Scientist: Which surface does this binder cover on the bacterial tRNA methyltransferase TrmO?

Colleague: It lies across several strands and their neighbouring loops, where aromatic and aliphatic side chains sit among arginines and aspartates. All structures and binding effects here are computed, not measured.

Scientist: The target sequence is: MSNDNKDFVFYPIGYIRSSYREQTGTPIQANLGEPETAEVRVLEQYRDGLSDLEGFSHVWLITWLDRGKPFELLTIPYRDTIKRGLFATRAPSRPNPIGISCTRLIRVEKTTGVLHLAGIDLLDFTPVLDIKPYIPAVDAFPEASSGWFMSGTNRTRADERFQPDE

The starting design, an 80-residue minibinder, is: MTRKERLIEALLKVVLEYYPITDEEEAVDMMEEYSFKELVITLRKYKKYAEESGNEAALELMSGEEYQEFLSEDVEEEEE

Predicted complex (target, then binder):
Amino acid sequence: MSNDNKDFVFYPIGYIRSSYREQTGTPIQANLGEPETAEVRVLEQYRDGLSDLEGFSHVWLITWLDRGKPFELLTIPYRDTIKRGLFATRAPSRPNPIGISCTRLIRVEKTTGVLHLAGIDLLDFTPVLDIKPYIPAVDAFPEASSGWFMSGTNRTRADERFQPDE
Amino acid sequence: MTRKERLIEALLKVVLEYYPITDEEEAVDMMEEYSFKELVITLRKYKKYAEESGNEAALELMSGEEYQEFLSEDVEEEEE
């Protein structure tokens, strides 16, 4: 089998850090009644791309999820008993383990390459492949249906990795 | 090497079992900003996640004697 002409190469533009450290200067604003926060540390060579990102209240993060266990095309989602098609889930074990997260952008430190975000459930050092602004007029579909996910009795969370419920 | 530097090297090897990191110097720089205690906690999170996700390579790596020493640390507040 030859798939050589379809190889894709991805490079991280930054990495997740899930906790604040005082020695790096204080993002005091993260303590003003905000819940837990996280950061994306953007590599120096990409920091100019952060221009004009401040002002968007939310951003999409495109991440590379872990290489944990092998994927299965029919899998039982977290806290469920029925096998579902993998692409109807957000399970991290998938052929290309790309994650998507939308979260609030608190602050941009362009010179040091730090994005301060509302907390996300990702391990420290998770690679970030891309950052895009969230644009409500284009990205939001509040009237959309959620298939089997809504029938699971919890509709308060769409999850990033594995948080369907409670 | 300091004890913290050895932990950073150990943690980096575990992280590489999960993610392709193309700029190891940047990852190490981030780890240097952590305290020793925070690095131990991070390593424990990776071990717990490896157990839950079934990452056999990461589990085998962390079964090594040096990792077990770090994982068993009684982490407490360091010097001021």

How do they meet?

Colleague: The binder uses three helices and adjoining loops. Its V15, Y19, M30, M31, Y34 and T42 gather around target F125, while its E33 and E38 pair with target arginines. Each candidate is compared with the parent sequence, meaning the best design so far.

Scientist: What does E33M do, in the binder's second helix?

Colleague: Predicted binding is sharply reduced. The glutamate forms salt bridges with target R17 and R41, whereas the methionine variant cannot be placed reliably. Neutral methionine presumably leaves those positive charges without a partner.

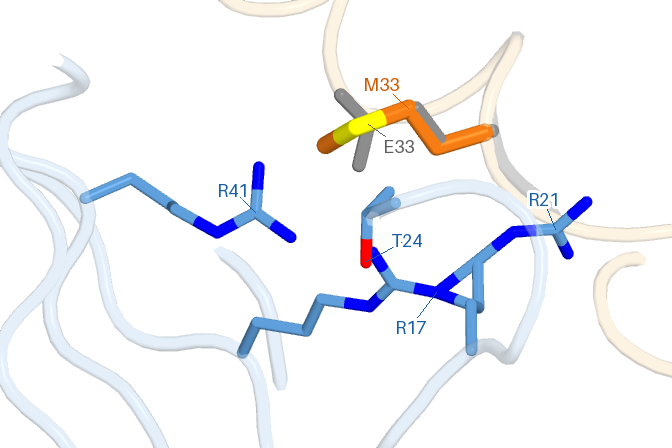
E33M overlaid on the parent's pose near target R17 and R41, with the old side chain gray, the new one orange and target residues blue. Throughout, dashed lines are the polar contacts of just the one model drawn; only those that persist from model to model count as bonds in the text.

Scientist: And E33D+Y46R, spanning the second and third helices?

Colleague: It underperforms badly in silico, with no dependable binding arrangement. Aspartate keeps the charge but may fall short of the target arginines. Binder Y46 normally rests on target L123 and hydrogen-bonds to the D124 backbone, a fit arginine may not reproduce. Either change could be responsible.

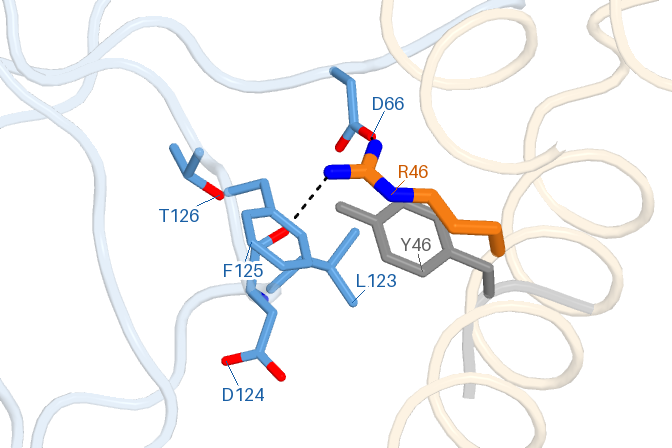
Y46R beside target D66, L123 and D124.

Scientist: What about Y18L, in the first helix?

Colleague: Predicted binding is improved, so this becomes the parent sequence. Leucine keeps the contact with target D66, although backbone hydrogen bonds from binder positions 16 and 18 to target R67 disappear. Binder Y19 leaves target W64 and F125, while binder I21 settles against target P12, W64 and P127. The smaller side chain may let the following loop seat better.

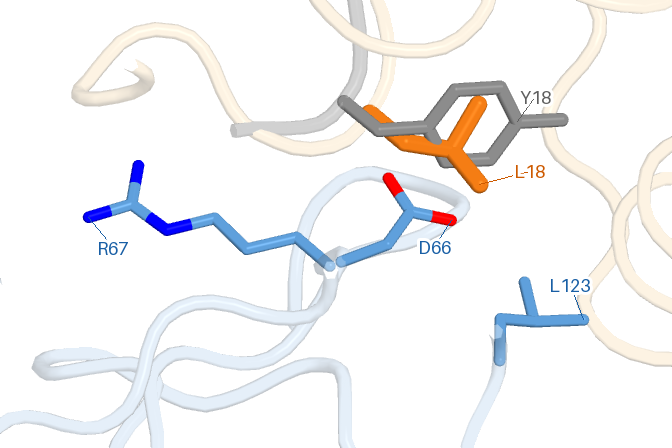
Y18L with target D66, R67 and L123.

Scientist: How does I21G+I41E fare, in that loop and the third helix?

Colleague: The pair is predicted to diminish binding greatly. Glycine gives up the isoleucine's hold on target P12, W64 and P127, and binder Y19 loses target L65. Binder position 41 has no lasting target contact either way. Lost hydrophobic packing is plausible, but the changes aren't separated.

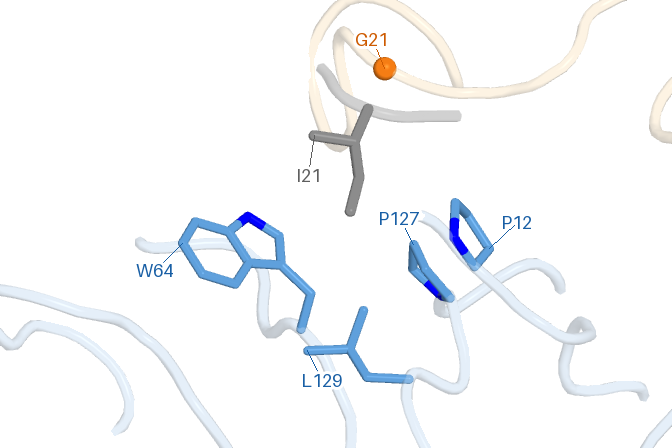
I21G facing target P12, W64 and P127.

Scientist: What happens with E33W?

Colleague: Predicted binding falls steeply, and no trustworthy complex emerges. Tryptophan can stack against arginine, but apparently that is no substitute for charge pairing with target R17 and R41.

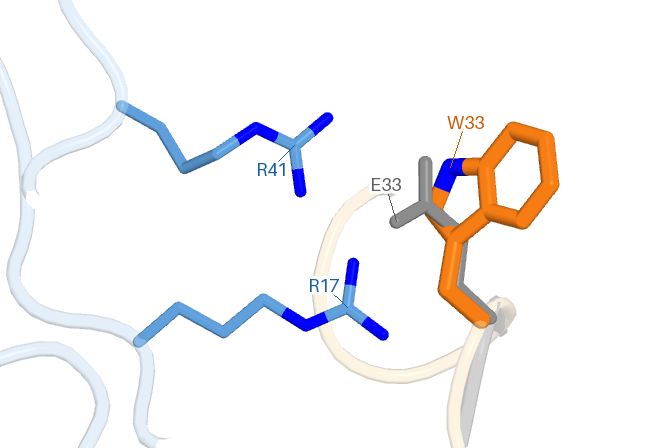
E33W superimposed on the parent's pose, by target R17 and R41.

Scientist: And E38D+Y49F, both in the third helix?

Colleague: This candidate heavily underperforms in silico, and its placement is uncertain. In the parent sequence, E38 only grazes target E22, while Y49 lies against target D66 and L123. Phenylalanine removes a hydroxyl near an acidic residue, which might matter, though the shortened acid could also contribute.

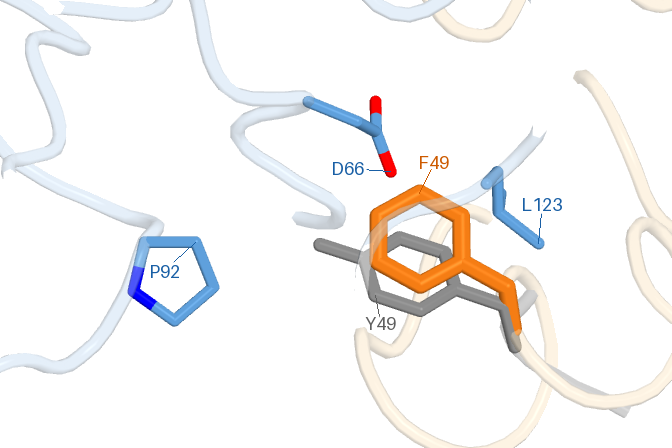
Y49F overlaid on the parent's pose near target D66 and L123.

Scientist: What comes of M31F+I41E, in the second and third helices?

Colleague: Predicted binding is greatly reduced. Methionine touches target F125, but phenylalanine finds no stable contact, and binder position 41 stays unengaged. Binder Y34 loses its packing against target D124 and F125, while binder Y19, T22 and A27 meet F125. The cluster seems to rearrange unfavorably, through either change.

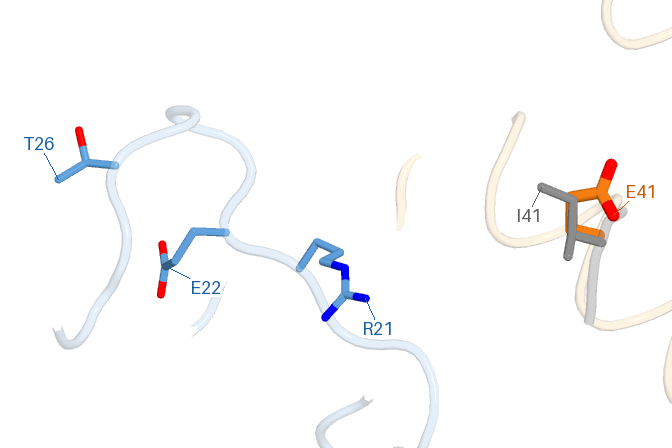
I41E with target R21, E22 and T26.

Scientist: How about Y19Q+K37M, in the first loop and third helix?

Colleague: Predicted binding is essentially unchanged, so the parent sequence stays. Tyrosine lies along target L65, D66, T126 and P127, hydrogen-bonding to T126. Glutamine keeps that bond and adds others to target R67 and the D124 backbone as the binder shifts. Polar contacts may offset the lost ring. Binder position 37 holds no persistent contact before or after.

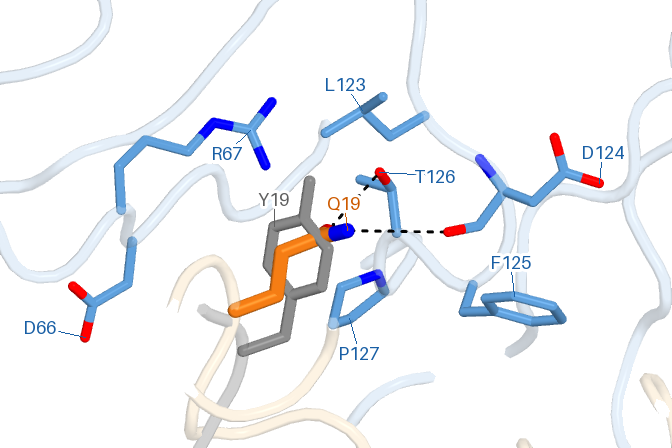
Y19Q among target R67, D124, T126 and P127.

Scientist: And M30W+T42R, in the second and third helices?

Colleague: Together they are predicted to diminish binding severely. Methionine spans target Y15, R17, R41 and F125, while tryptophan retains only R17 and F125. Arginine trades the threonine's contact with F125 for a salt bridge to target D124, and binder Y34 stops resting on either. The new charge pair apparently cannot compensate for the disturbed packing.

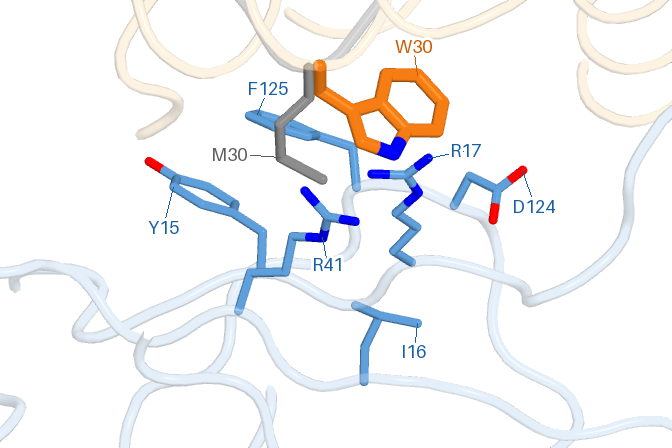
M30W near target Y15, R17, R41 and F125.

Scientist: What does Y49H do?

Colleague: It outperforms the parent sequence in silico and replaces it. Histidine preserves the contacts with target D66 and L123 and adds a hydrogen bond to D66, while binder Y19 regains target F125. A compact ring with a hydrogen-bond donor, which phenylalanine lacks, seems to suit this partly acidic spot.

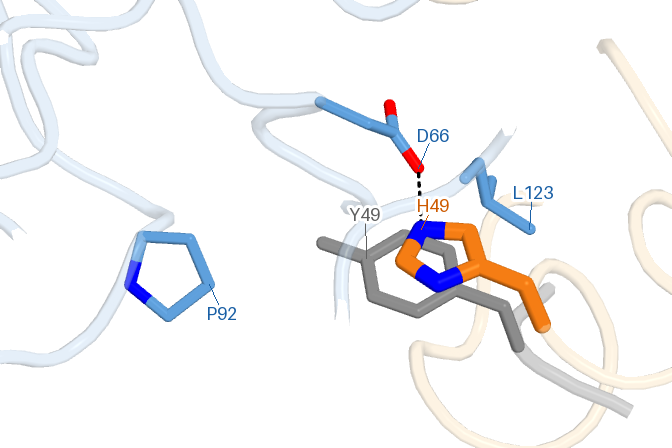
Y49H alongside target D66 and L123.

Scientist: What about M31A+E33M, both in the second helix?

Colleague: Predicted binding drops drastically, leaving no credible pose. Alanine shortens a side chain that reaches target F125, and methionine cannot salt-bridge with target R17 and R41. E33M was already damaging alone, so this says little about M31A.

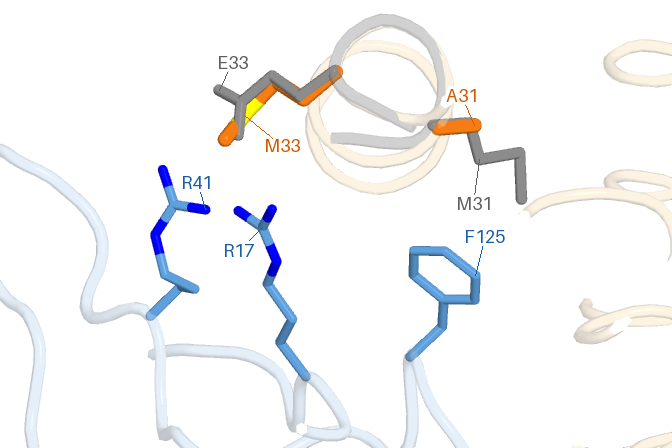
M31A+E33M superimposed on the parent's pose, with target R17, R41 and F125.

Scientist: And M30R+S53L, in the second and third helices?

Colleague: This one underperforms by a wide margin in silico, without a reliable placement. Arginine would put positive charge where methionine nestles beside target R17 and R41, so repulsion is plausible. Binder S53 only brushes target D66, G68 and K69, and leucine's effect there isn't isolated.

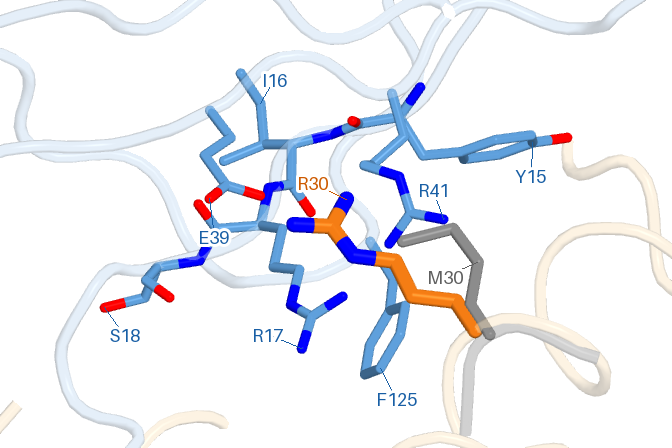
M30R overlaid on the parent's pose near target Y15, R17, R41 and F125.

Scientist: How does I21Y+E38A turn out?

Colleague: Predicted binding is much reduced. Tyrosine abandons the isoleucine's site at target P12, W64 and P127 and merely skims target Y15, perhaps because it is too large. Alanine loses the glutamate's contact with target R21. Binder E26 gains a salt bridge to target R41, which doesn't rescue the pair.

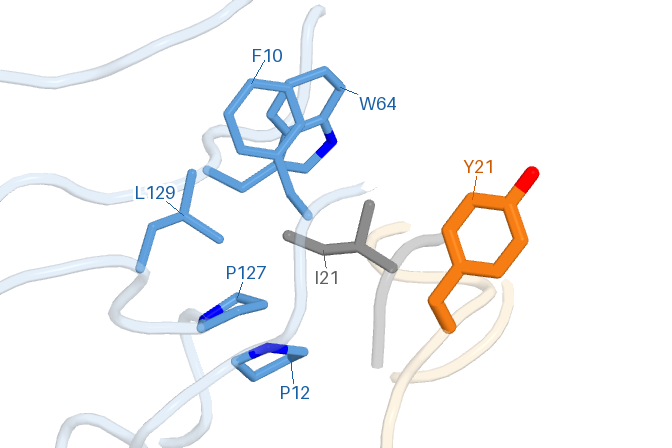
I21Y by target P12, W64 and P127.

Scientist: What about M30W on its own?

Colleague: It is predicted to diminish binding substantially. Tryptophan keeps the methionine's target partners, Y15, R17, R41 and F125, and adds I16, while binder T42 loses F125. Those contacts don't explain so large a drop, though a rigid ring may fit less comfortably than a flexible chain.

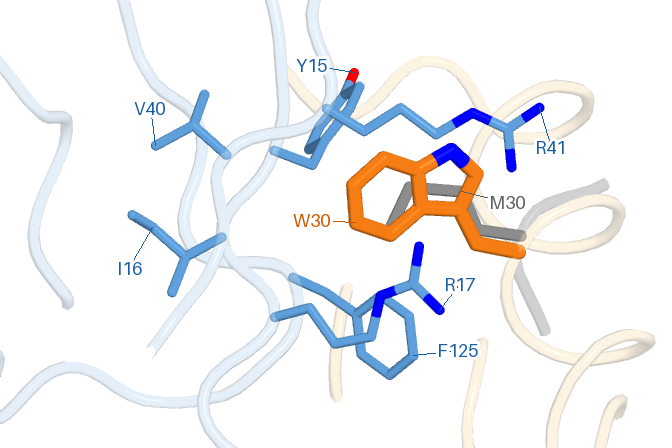
M30W against target Y15, I16, R17, R41 and F125.

Scientist: And M30L+E33Y?

Colleague: Predicted binding is strongly reduced, and the complex is unresolved. Tyrosine removes the charge facing target R17 and R41, which could suffice. Whether branched leucine can fill the methionine's place between target Y15 and F125 remains open.

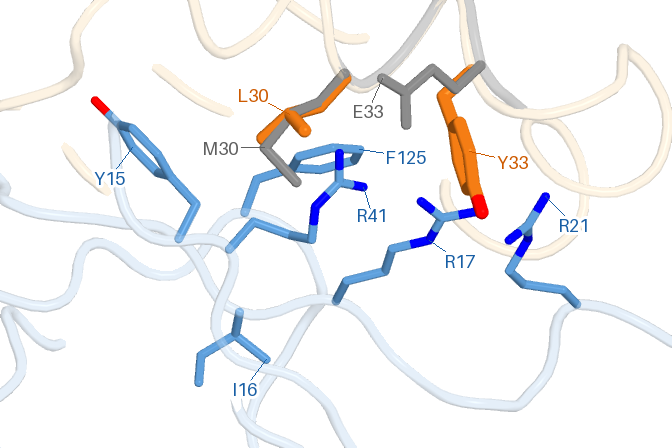
M30L+E33Y laid over the parent's pose, with target Y15, R17, R41 and F125.

Scientist: What happens with T22V+E38D, in the first loop and third helix?

Colleague: The pair is predicted to boost binding and joins the parent sequence. Valine keeps the threonine's contact with target Y15 and adds P127, suitably nonpolar company. Where glutamate leaned on target R21, aspartate hydrogen-bonds to its backbone and touches target S19. Binder K45 now bonds to S19, binder Y34 moves from target R17 to Y20, and binder T42 from target F125 to D124. Neither change earns sole credit, but E38D's earlier poor showing evidently depended on context, possibly Y49F.

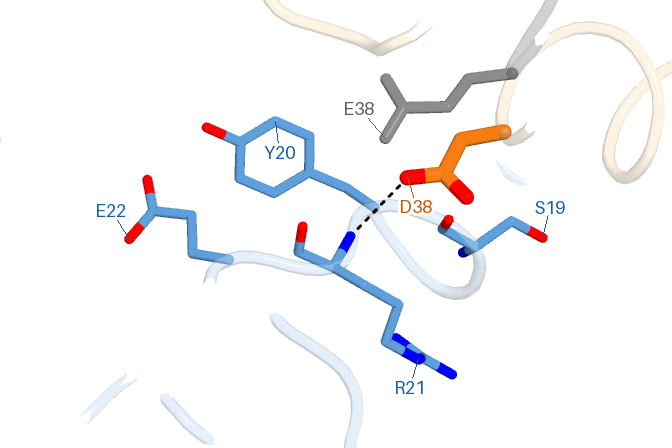
E38D next to target S19, Y20 and R21.

Scientist: What does E33L do?

Colleague: It underperforms severely in silico, with no convincing pose. Leucine cannot replace the salt bridges to target R17 and R41, again suggesting that this site needs an acid.

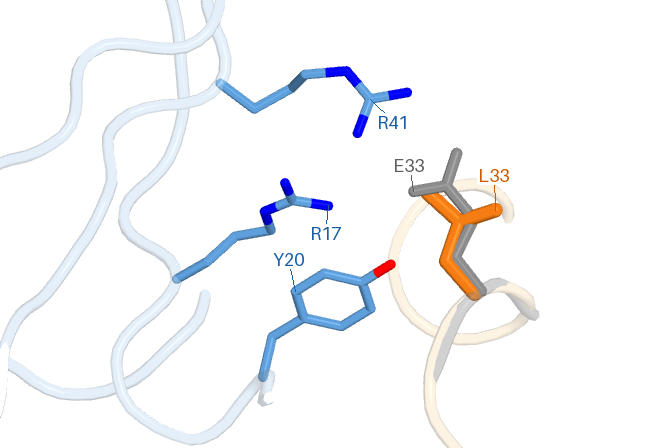
E33L superimposed on the parent's pose near target R17 and R41.

Scientist: And Y19E?

Colleague: Predicted binding is reduced, though less drastically. Glutamate loses the tyrosine's contacts with target L65, F125, T126 and P127, touching only D66 and bonding to its backbone. Binder N55 also loses hydrogen bonds to target D66 and G68. Since neutral glutamine was tolerated alongside K37M, negative charge near target D66 and D124 may be the problem.

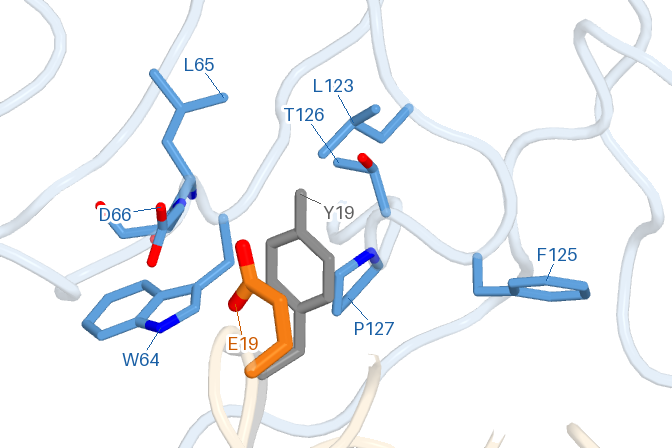
Y19E among target L65, D66, F125, T126 and P127.

Scientist: Which design is best overall?

Colleague: The one carrying Y18L+T22V+E38D+Y49H. It far outperforms the starting design in silico, with a confidently modelled interface.

Its sequence is: MTRKERLIEALLKVVLELYPIVDEEEAVDMMEEYSFKDLVITLRKYKKHAEESGNEAALELMSGEEYQEFLSEDVEEEEE

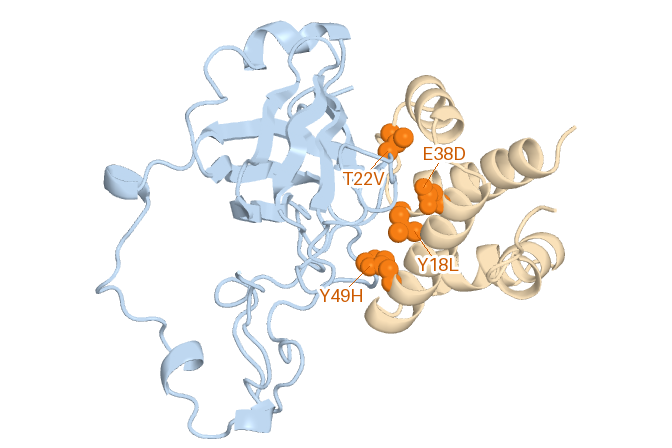
The final complex, with the target pale blue, the binder pale orange and side chains that differ from the start as orange spheres.

Scientist: So what does this target want from a binder?

Colleague: The predictions favor glutamate at binder position 33, facing target R17 and R41, and flexible methionine at 30, within a cluster around target F125 that includes binder V15, Y19, M31 and Y34. They favor leucine at binder position 18, aliphatic side chains at 21 and 22 against the target's W64 and P127 patch, and histidine at 49 to bond with target D66. The best design also reaches the target backbone through its D38 and Y46, though neither was tested alone.

They disfavor uncharged replacements at binder position 33, tryptophan at 30 and negative charge at 19. Glycine or tyrosine at 21, arginine at 30 and glutamate at 41 also look risky, but those appear only in combinations.